Side-chain replacements in a minibinder against a Pedobacter DUF1573 protein

The target was a DUF1573 domain-containing protein from Pedobacter.

Target sequence: MKNKFIYFALLSLIYYSCKPIRKPILNVNHLVYDFKSIGKQDSVAGEFLIRNSGNDDLIIENIAPSCSCTIIGFEKKAIPPGKSALVKFVYKPVPAYDTGKVLKEIVLQANTEERLYVLKIIGSVY

Starting binder: DDDLRYILELMRRALRADDEEAFEDAKARYQRYINKNGPDPDDEEVRRRILLLILRFHEIFFSQ

Folding the sequences together gives this model.
Amino acid sequence: MKNKFIYFALLSLIYYSCKPIRKPILNVNHLVYDFKSIGKQDSVAGEFLIRNSGNDDLIIENIAPSCSCTIIGFEKKAIPPGKSALVKFVYKPVPAYDTGKVLKEIVLQANTEERLYVLKIIGSVY
Amino acid sequence: DDDLRYILELMRRALRADDEEAFEDAKARYQRYINKNGPDPDDEEVRRRILLLILRFHEIFFSQ
């Protein structure tokens, strides 16, 4: 005595809830790169890993450092679902204002719902 | 005065005037401010607006 109405209702719930939205999703393994401590004449080379955990191509539309003291290396190409890309950087302290604690930012704009992302480079310059 | 809203206005004016040097000066003011005061959660909206202008500056002057 199985109720066919119950089976029809269950199938409706499955159908109603199975509507995938196609979108890229940007994930970063670490939002902050901490170089700890360097001297004023040193430089820091590092990287951030960007992963597309969505189901559509991720496009980094624009990327810029907050300071000209930071050089960014990034290959501008679509990142397919489940793939990753590197944002590489080199930071060199600016003697006029980089003494003690510093914060440098890399800002990027993507084709995601949250369009703006900020990567942080922190540390101390002695 | 180096508060973040003043810096934001300097950046807006520099972009309207296509004044690369003025924008670079405003970026230097931003760096001094953020080094001294750090990222304050209460200022996040203004910082995001500043960072958006930095993106636009880079697009205009570094993509040509």
């Amino acid at each position: 005595m199985k109720n066919k109405f119950i089976y029809f209702a269950l199938l409706s719930l499955i159908y109603y809830s199975c509507k995938p939205i196609r979108k890229p999703i940007l994930n970063v393994n670490h939002l902050v790169y901490d170089f700890k401590s360097i001297g004023k004449q040193d430089s820091v080379a590092g990287e951030f890993l960007i992963r597309n955990s969505g189901n559509d191509d991720l496009i980094i539309e624009n990327i810029a450092p907050s300071c000209s003291c930071t050089i960014i290396g990034f290959e501008k190409k679509a990142i397919p679902p489940g793939k990753s890309a590197l944002v590489k950087f080199v930071y060199k302290p600016v003697p006029a204002y980089d003494t003690g604690k510093v914060l440098k930012e890399i800002v990027l704009q993507a084709n995601t719902e949250e369009r703006l992302y900020v990567l942080k480079i922190i540390g101390s310059v002695y | 005065d180096d508060d973040l809203r003043y810096i934001l206005e300097l950046m807006r004016r520099a972009l309207r005037a296509d004044d690369e040097e003025a924008f670079e000066d405003a970026k230097a003011r931003y760096q001094r401010y953020i080094n001294k005061n750090g990222p304050d959660p209460d200022d996040e909206e203004v910082r995001r607006r500043i960072l958006l202008l930095i993106l636009r500056f880079h697009e205009i002057f570094f993509s040509q």

Every structure and change in binding described here was computed, and none was measured.

1. The first variant was L51M+L55S, both in the binder's third helix. Leu51 lay against the target's Glu105, Val107 and Val118, and Leu55 against its Asn62, Ile63 and Val107. Predicted affinity decreased sharply. Met51 lost Val118, while Ser55 traded its packing for hydrogen bonds to the target's Asn62 and Gln109. Those bonds probably could not make up for the lost nonpolar cover over the target's strands.

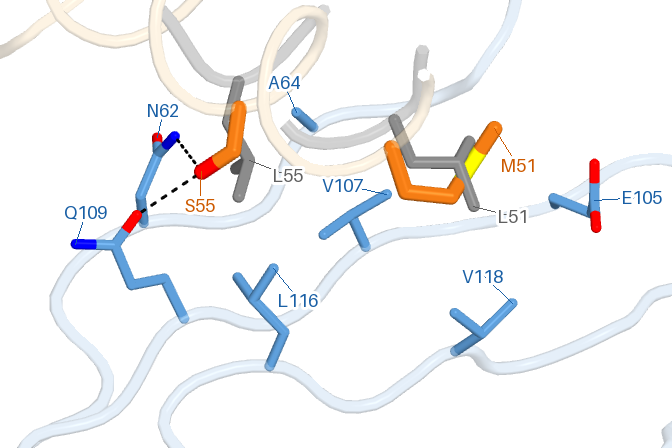
L51M+L55S near target Asn62, Val107, Gln109 and Val118, with old side chains gray, new ones orange and target residues blue. Throughout, dashed lines are the polar contacts of just the one model drawn; the discussion ignores those that don't recur across predictions.

2. In E24Q+E59L, the binder gave up two acidic residues: Glu24 in helix 2, hydrogen-bonded to target Ser68, and Glu59 in helix 3, which grazed target Asn62. The variant ranked lower than the start. Gln24 kept no stable contact, and Leu59 still only brushed Asn62. The missing Ser68 bond was a plausible cause, since an amide is a weaker acceptor than a carboxylate.

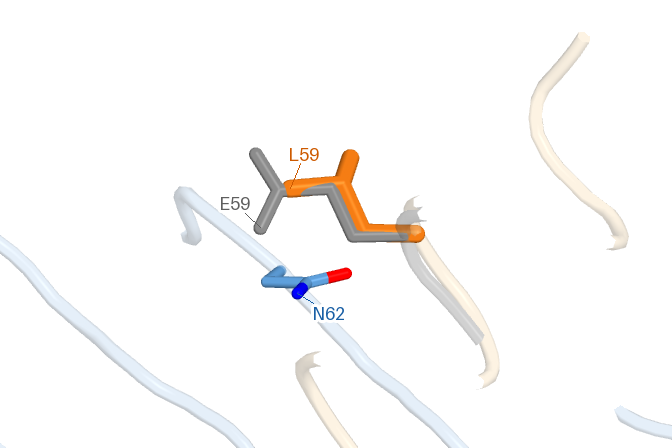
E59L beside target Asn62.

3. I34V+N35Y altered neighbors in helix 2. Binder Ile34 rested on target Leu103, while Asn35 touched the target's Val102 and hydrogen-bonded to its Asp98 and the backbone of Tyr97 and Leu103. This was a much poorer predicted binder. Val34 hardly reached the target, and Tyr35 lost all three bonds, instead lying against target Lys101 and Val102 and bonding to the Lys101 backbone. A bulky ring seemed ill suited to that compact polar site, though the shorter valine may also have contributed.

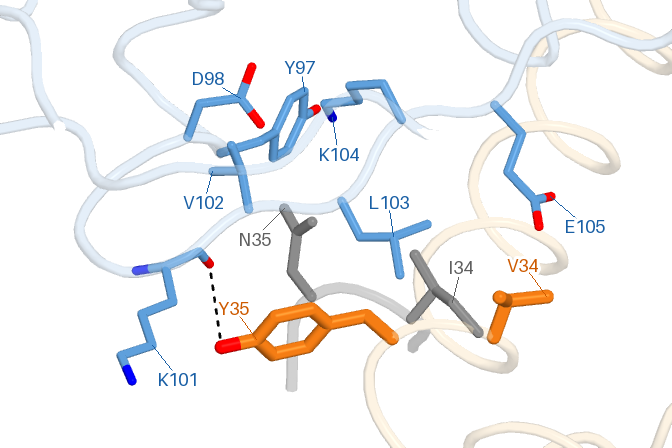
I34V+N35Y with target Tyr97, Asp98, Lys101, Val102 and Leu103.

4. Next came Y30I+L52W. Binder Tyr30, in helix 2, leaned on target Glu105 and hydrogen-bonded to it, while Leu52, in helix 3, met target Leu116. The pair underperformed badly in silico, and the binder could not be placed reliably. Isoleucine lacks tyrosine's hydroxyl and tryptophan needs more room than leucine, so either could have been responsible.

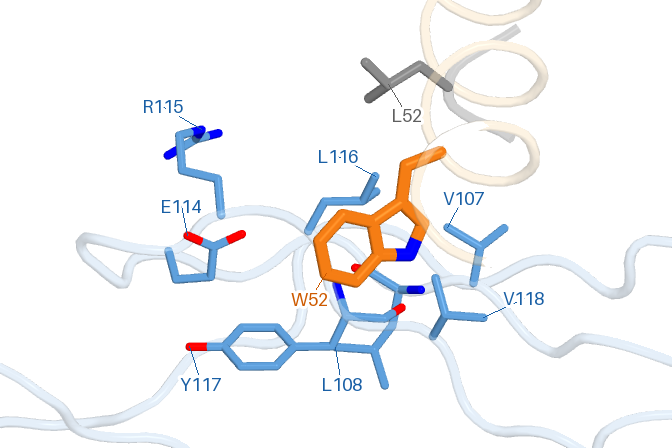
L52W overlaid on the earlier design's pose, near target Val107, Leu116 and Val118.

5. Q31L+R48E changed a polar residue on each interface helix. Binder Gln31 hydrogen-bonded to the target's Ser66 and Lys104 and touched its Cys67 and Tyr97. Binder Arg48 formed a salt bridge with target Glu114 and lay along Leu116. The replacements were predicted to weaken binding greatly, and no trustworthy complex emerged. Leucine cannot make glutamine's side-chain bonds, and the new glutamate may have repelled Glu114.

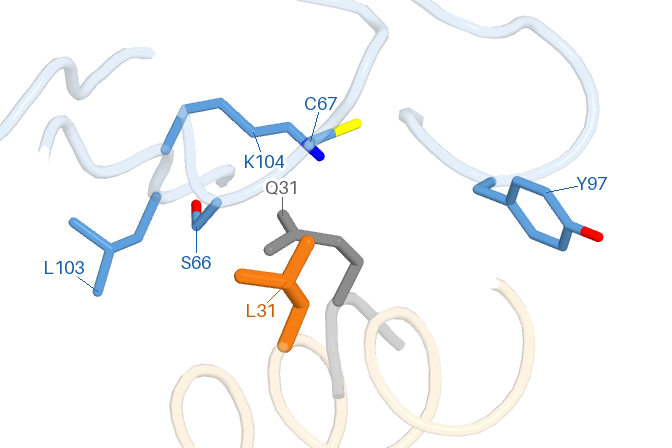
Q31L among target Ser66, Cys67, Tyr97 and Lys104.

6. I54N+L55Q put two amides into helix 3, where Ile54 had contacted target Ser66 and Leu55 had covered target Asn62, Ile63 and Val107. It ranked far lower, with no dependable binding geometry. As in the first variant, this stretch appeared to need nonpolar side chains, which cost less to remove from water.

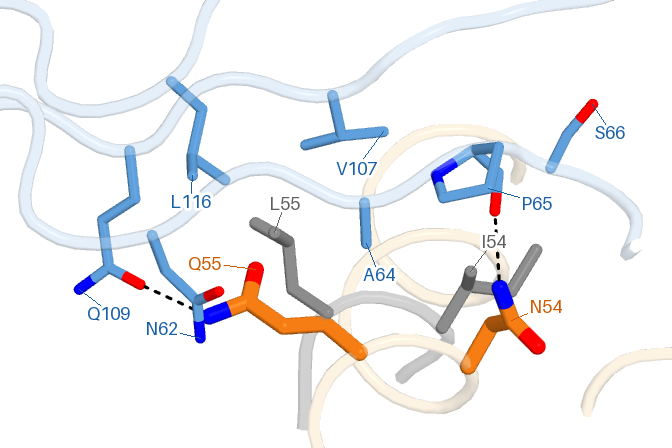
I54N+L55Q facing target Asn62, Ser66 and Val107.

7. A28V+I34L involved two nonpolar residues in helix 2. Binder Ala28 only just reached target Tyr97, and Ile34 sat on target Leu103. Predicted affinity increased, and this became the working design. Val28 now pressed against Tyr97, while Leu34 kept Leu103 and added target Glu105. Both seemed to fill space along the interface, although their separate shares were unknown.

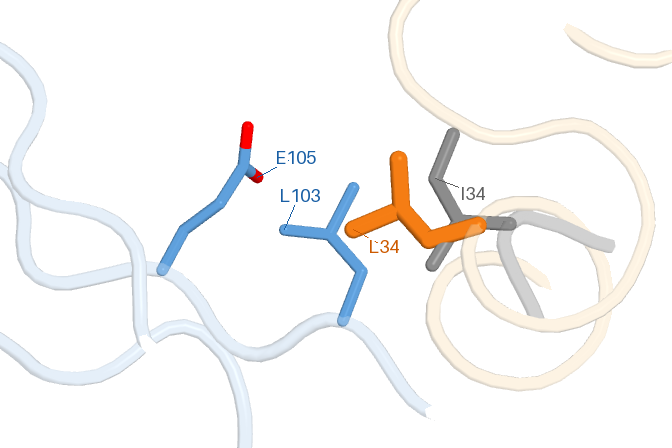
I34L next to target Leu103 and Glu105.

8. P39V+D42A fell in the loop between helices 2 and 3. Binder Pro39 contacted target Leu103, whereas Asp42 had no lasting partner. The variant outperformed the working design in silico, and both replacements were carried forward. Val39 merely skimmed target Leu103, Glu105 and Lys120, and Ala42 stayed clear. Binder Gln31 gained bonds to target Ser66 and Lys104 while losing one to the Leu103 backbone, and binder Leu34 slipped off Leu103. These mixed shifts did not clearly explain the gain.

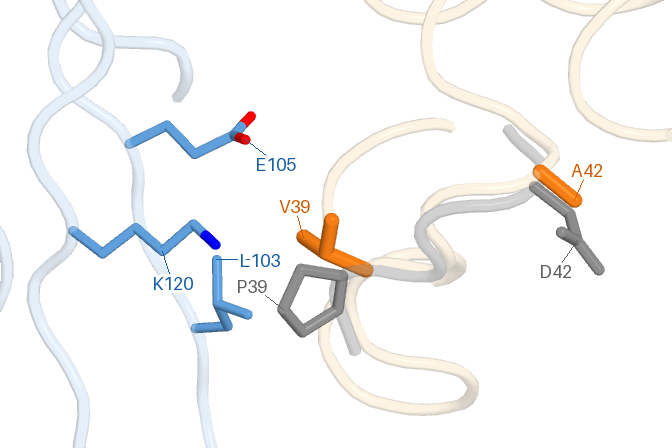
P39V+D42A with target Leu103, Glu105 and Lys120.

9. Y30P+L51H replaced binder Tyr30, which lay across target Ser66 and Glu105 and bonded to the latter, and Leu51, which now touched only target Val107. Predicted affinity fell steeply, and the binder's position became uncertain. Proline removes the hydroxyl and tends to break a helix, making it a likely culprit, but this pair could not show what the histidine did alone.

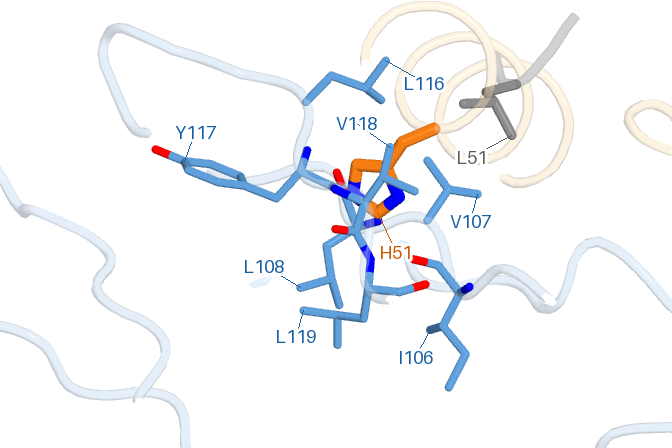
L51H superimposed on the earlier design's pose, by target Val107, Leu116 and Val118.

10. With Q31M+V39Q, the binder exchanged the glutamine that bonded to target Ser66 and Lys104, and the loop valine that lightly met target Leu103, Glu105 and Lys120. The result was a far poorer predicted binder with no reliable docked arrangement. Methionine is close to glutamine in size but lacks its amide. Together with variant 5, this suggested that position 31 needed hydrogen bonds, though neither variant changed it alone.

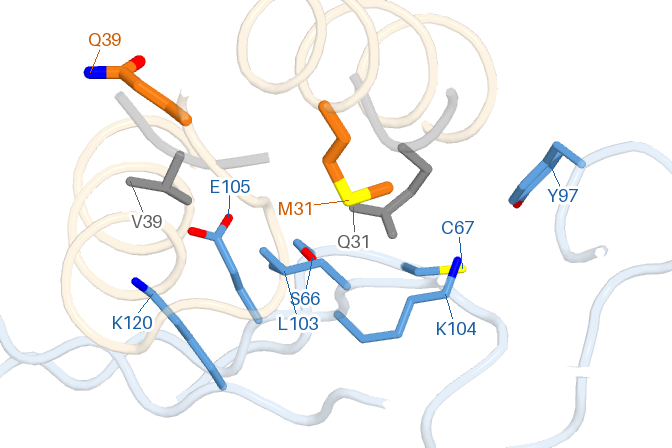
Q31M+V39Q laid onto the earlier design's pose, with target Ser66, Leu103, Lys104 and Lys120.

11. L34W+E59M acted on binder Leu34, then resting on target Glu105, and Glu59, at the fringe of target Asn62. The variant ranked much lower. Trp34 lay on target Leu103 instead, and Met59 settled against Asn62. Binder Tyr30 and Gln31 both stopped packing against target Ser66, and binder Asn35 left target Val102. The large indole may have nudged helix 2 out of its close fit.

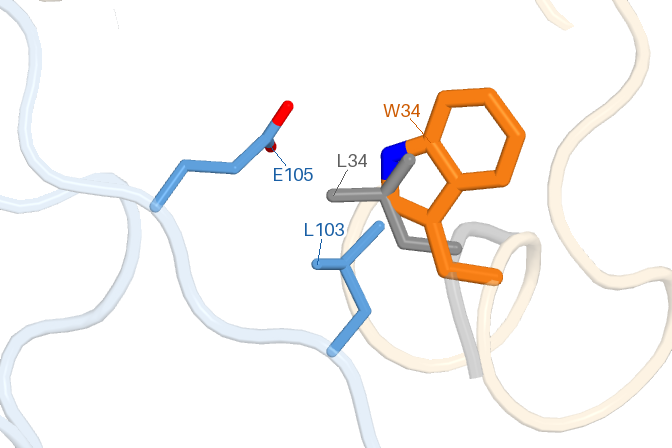
L34W beside target Leu103 and Glu105.

12. N35D+H58Y changed two residues that bonded to the target's backbone. Binder Asn35 did so at Tyr97 and Leu103, and also bonded to Asp98. Binder His58, in helix 3, did so at Ile63 and touched Ala64. Binding was predicted to weaken considerably. Asp35 kept the Leu103 bond and formed a salt bridge with target Lys104, but sat near the equally negative Asp98. Tyr58 covered target Ala64 and Pro65 without the backbone bond. Repulsion and lost hydrogen bonds probably outweighed the additions.

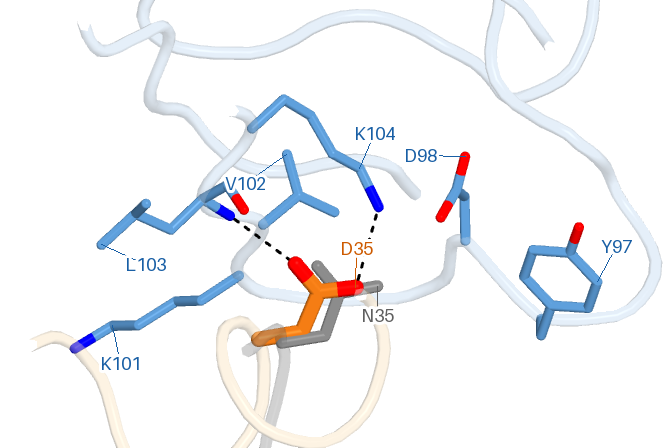
N35D among target Tyr97, Asp98, Leu103 and Lys104.

13. N35D+L51K paired the same replacement of Asn35, the partner of target Tyr97, Asp98 and Leu103, with a lysine in place of the leucine on target Val107. It underperformed heavily in silico. Asp35 again bridged to target Lys104 while close to Asp98. Lys51 lay over target Val107 and Val118, and binder Arg48 lost its bridge to target Glu114. The shared aspartate was the main suspect, since its charged side chain cannot donate hydrogen bonds as asparagine does.

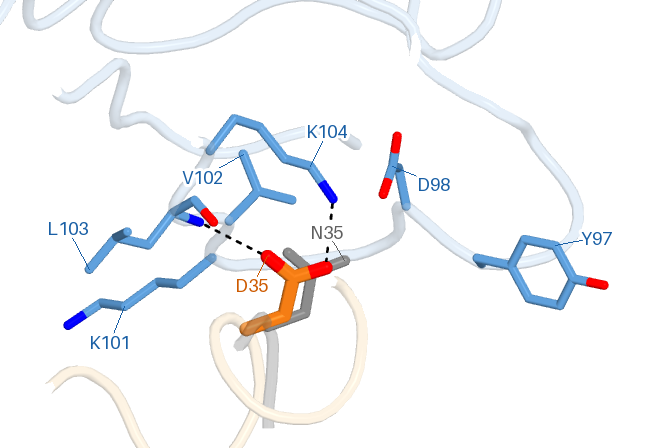
N35D with target Asp98, Val102, Leu103 and Lys104.

14. R48K+L55R lay in helix 3. Arg48 engaged target Glu114 and Leu116, and Leu55 covered target Asn62, Ile63 and Val107, with a backbone bond to Asn62. There was a large decrease in predicted affinity. Lys48 touched only target Val118, while Arg55 left the leucine's patch to contact target Ala64 and bond to Gln109. Uncovering that patch was a likely cost, in line with the other polar replacements at position 55.

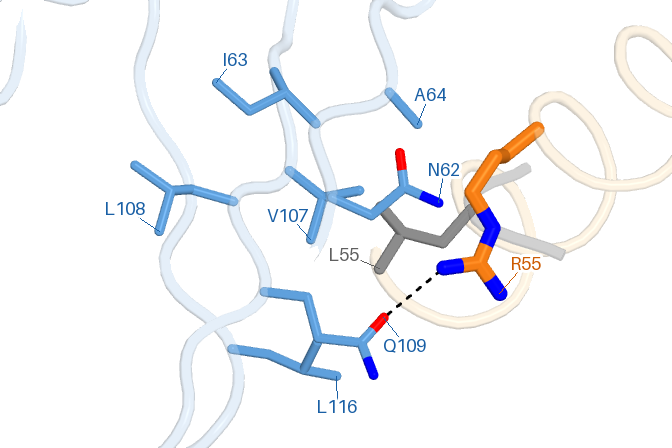
L55R near target Asn62, Ala64, Val107 and Gln109.

15. D40S+L52E combined a binder loop residue that had no persistent contact with the leucine that met target Leu116. Predicted affinity was essentially unchanged, and neither replacement was kept. Ser40 remained unengaged, and Glu52 still lay against Leu116. Glutamate's methylene groups may have supplied all the packing this position needed.

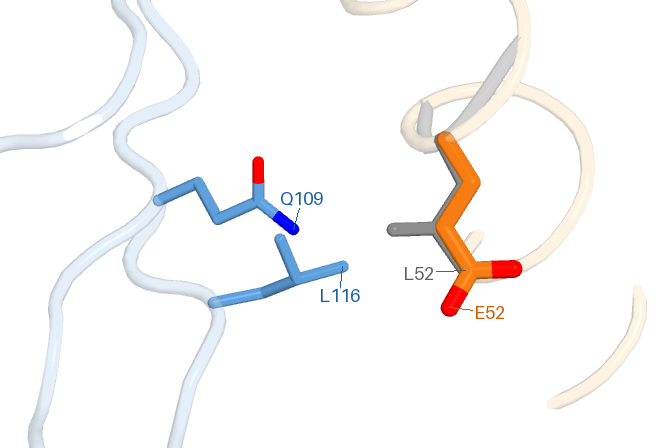
L52E alongside target Gln109 and Leu116.

16. Y30R+H58S exchanged two binder rings: Tyr30, on target Ser66 and bonded to Glu105, and His58, on target Ala64 and bonded to the Ile63 backbone. It ranked far below the working design and gave no convincing complex. Arginine could in principle pair with Glu105 but may not have reproduced the ring's fit, and serine was probably too short to stand in for histidine.

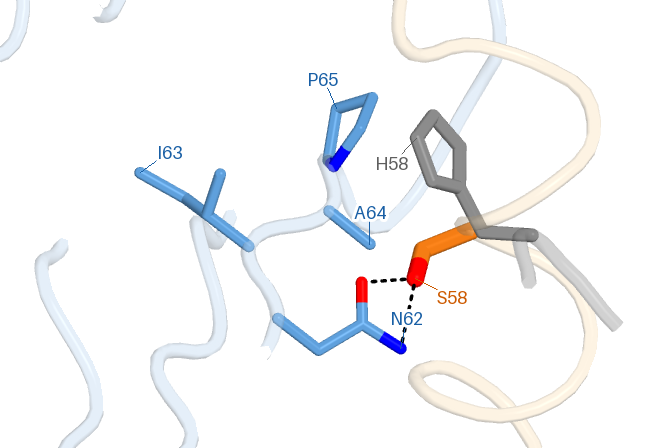
H58S opposite target Asn62, Ile63, Ala64 and Pro65.

17. K36A+L51H replaced Lys36 in helix 2, which had no regular target partner, and Leu51, which rested on target Val107. The pair was predicted to strengthen binding and joined the working design. Ala36 made no stable contact, but His51 spanned target Glu105, Val107 and Val118 and hydrogen-bonded to Glu105. Binder Gln31 and Leu34 regained target Leu103, although the bond from Gln31 to target Lys104 and the salt bridges of binder Arg47 and Arg48 disappeared. Histidine plausibly suited a site where an acid adjoined two valines, though Ala36 may have helped by favoring the helix. Its acceptance here also pointed to proline as the trouble in variant 9.

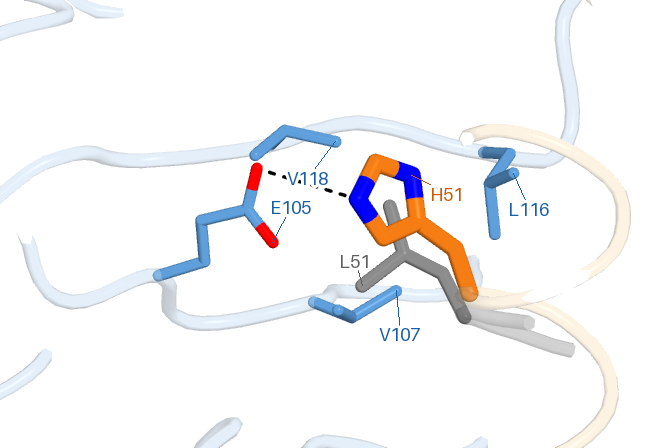
L51H with target Glu105, Val107, Leu116 and Val118.

18. D18E+E59A changed binder Asp18, in a loop without steady target contact, and Glu59, which brushed target Asn62. The variant ranked about level with the working design and was not adopted. Glu18 found no partner and Ala59 stayed marginal, suggesting that neither position contributed much.

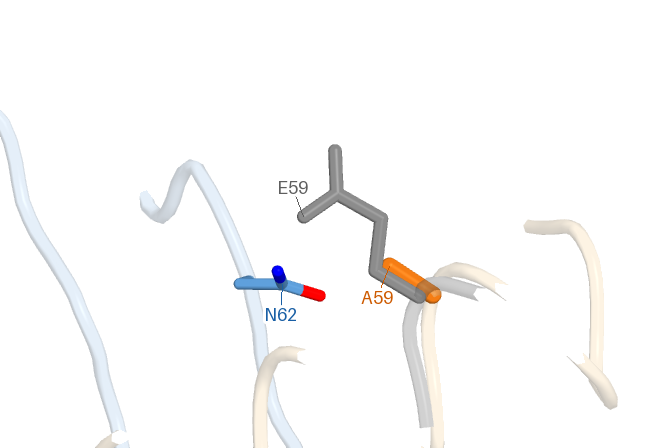
E59A near target Asn62.

The best design overall was variant 17, which carried A28V+I34L+K36A+P39V+D42A+L51H. It ranked far higher than the start, and its interface was predicted with confidence.

Final binder: DDDLRYILELMRRALRADDEEAFEDAKVRYQRYLNANGVDPADEEVRRRIHLLILRFHEIFFSQ

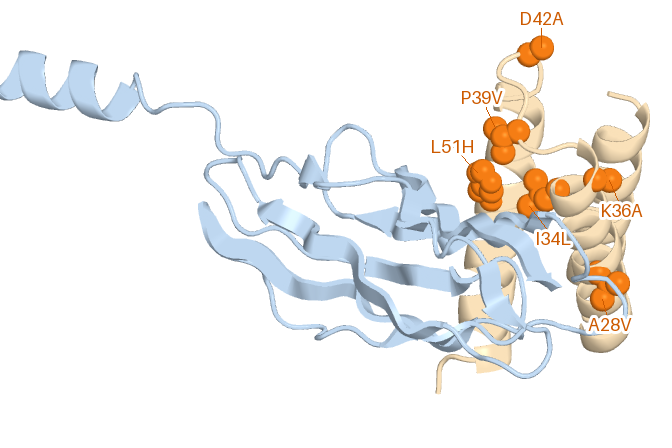
The whole final complex, with the target pale blue, the binder pale orange and side chains that differ from the start as orange spheres.

The predictions favored two helices combining well-placed hydrogen bonds with medium-sized nonpolar side chains, although paired replacements left each position's role an inference. On binder helix 2, that meant tyrosine at 30 for target Glu105, glutamine at 31 for target Ser66, and asparagine at 35 for target Asp98 and the nearby backbone. Around these, glutamate at 24 bonded to target Ser68, valine at 28 met target Tyr97, and leucine at 34 fitted against target Leu103 and Glu105.

On helix 3, they favored histidine at 51 to bond with target Glu105 while covering Val107 and Val118, aliphatic residues at 54 and 55 over target Ser66, Ile63 and Val107, and histidine at 58 for the Ile63 backbone. Binder positions 18, 36, 40, 42 and 59 appeared more forgiving, and 52 accepted glutamate. The predictions disfavored variants that removed the tyrosine at 30 or the amides at 31 and 35, put an acid beside target Asp98, made 54 or 55 polar, or introduced tryptophan at 34 or 52.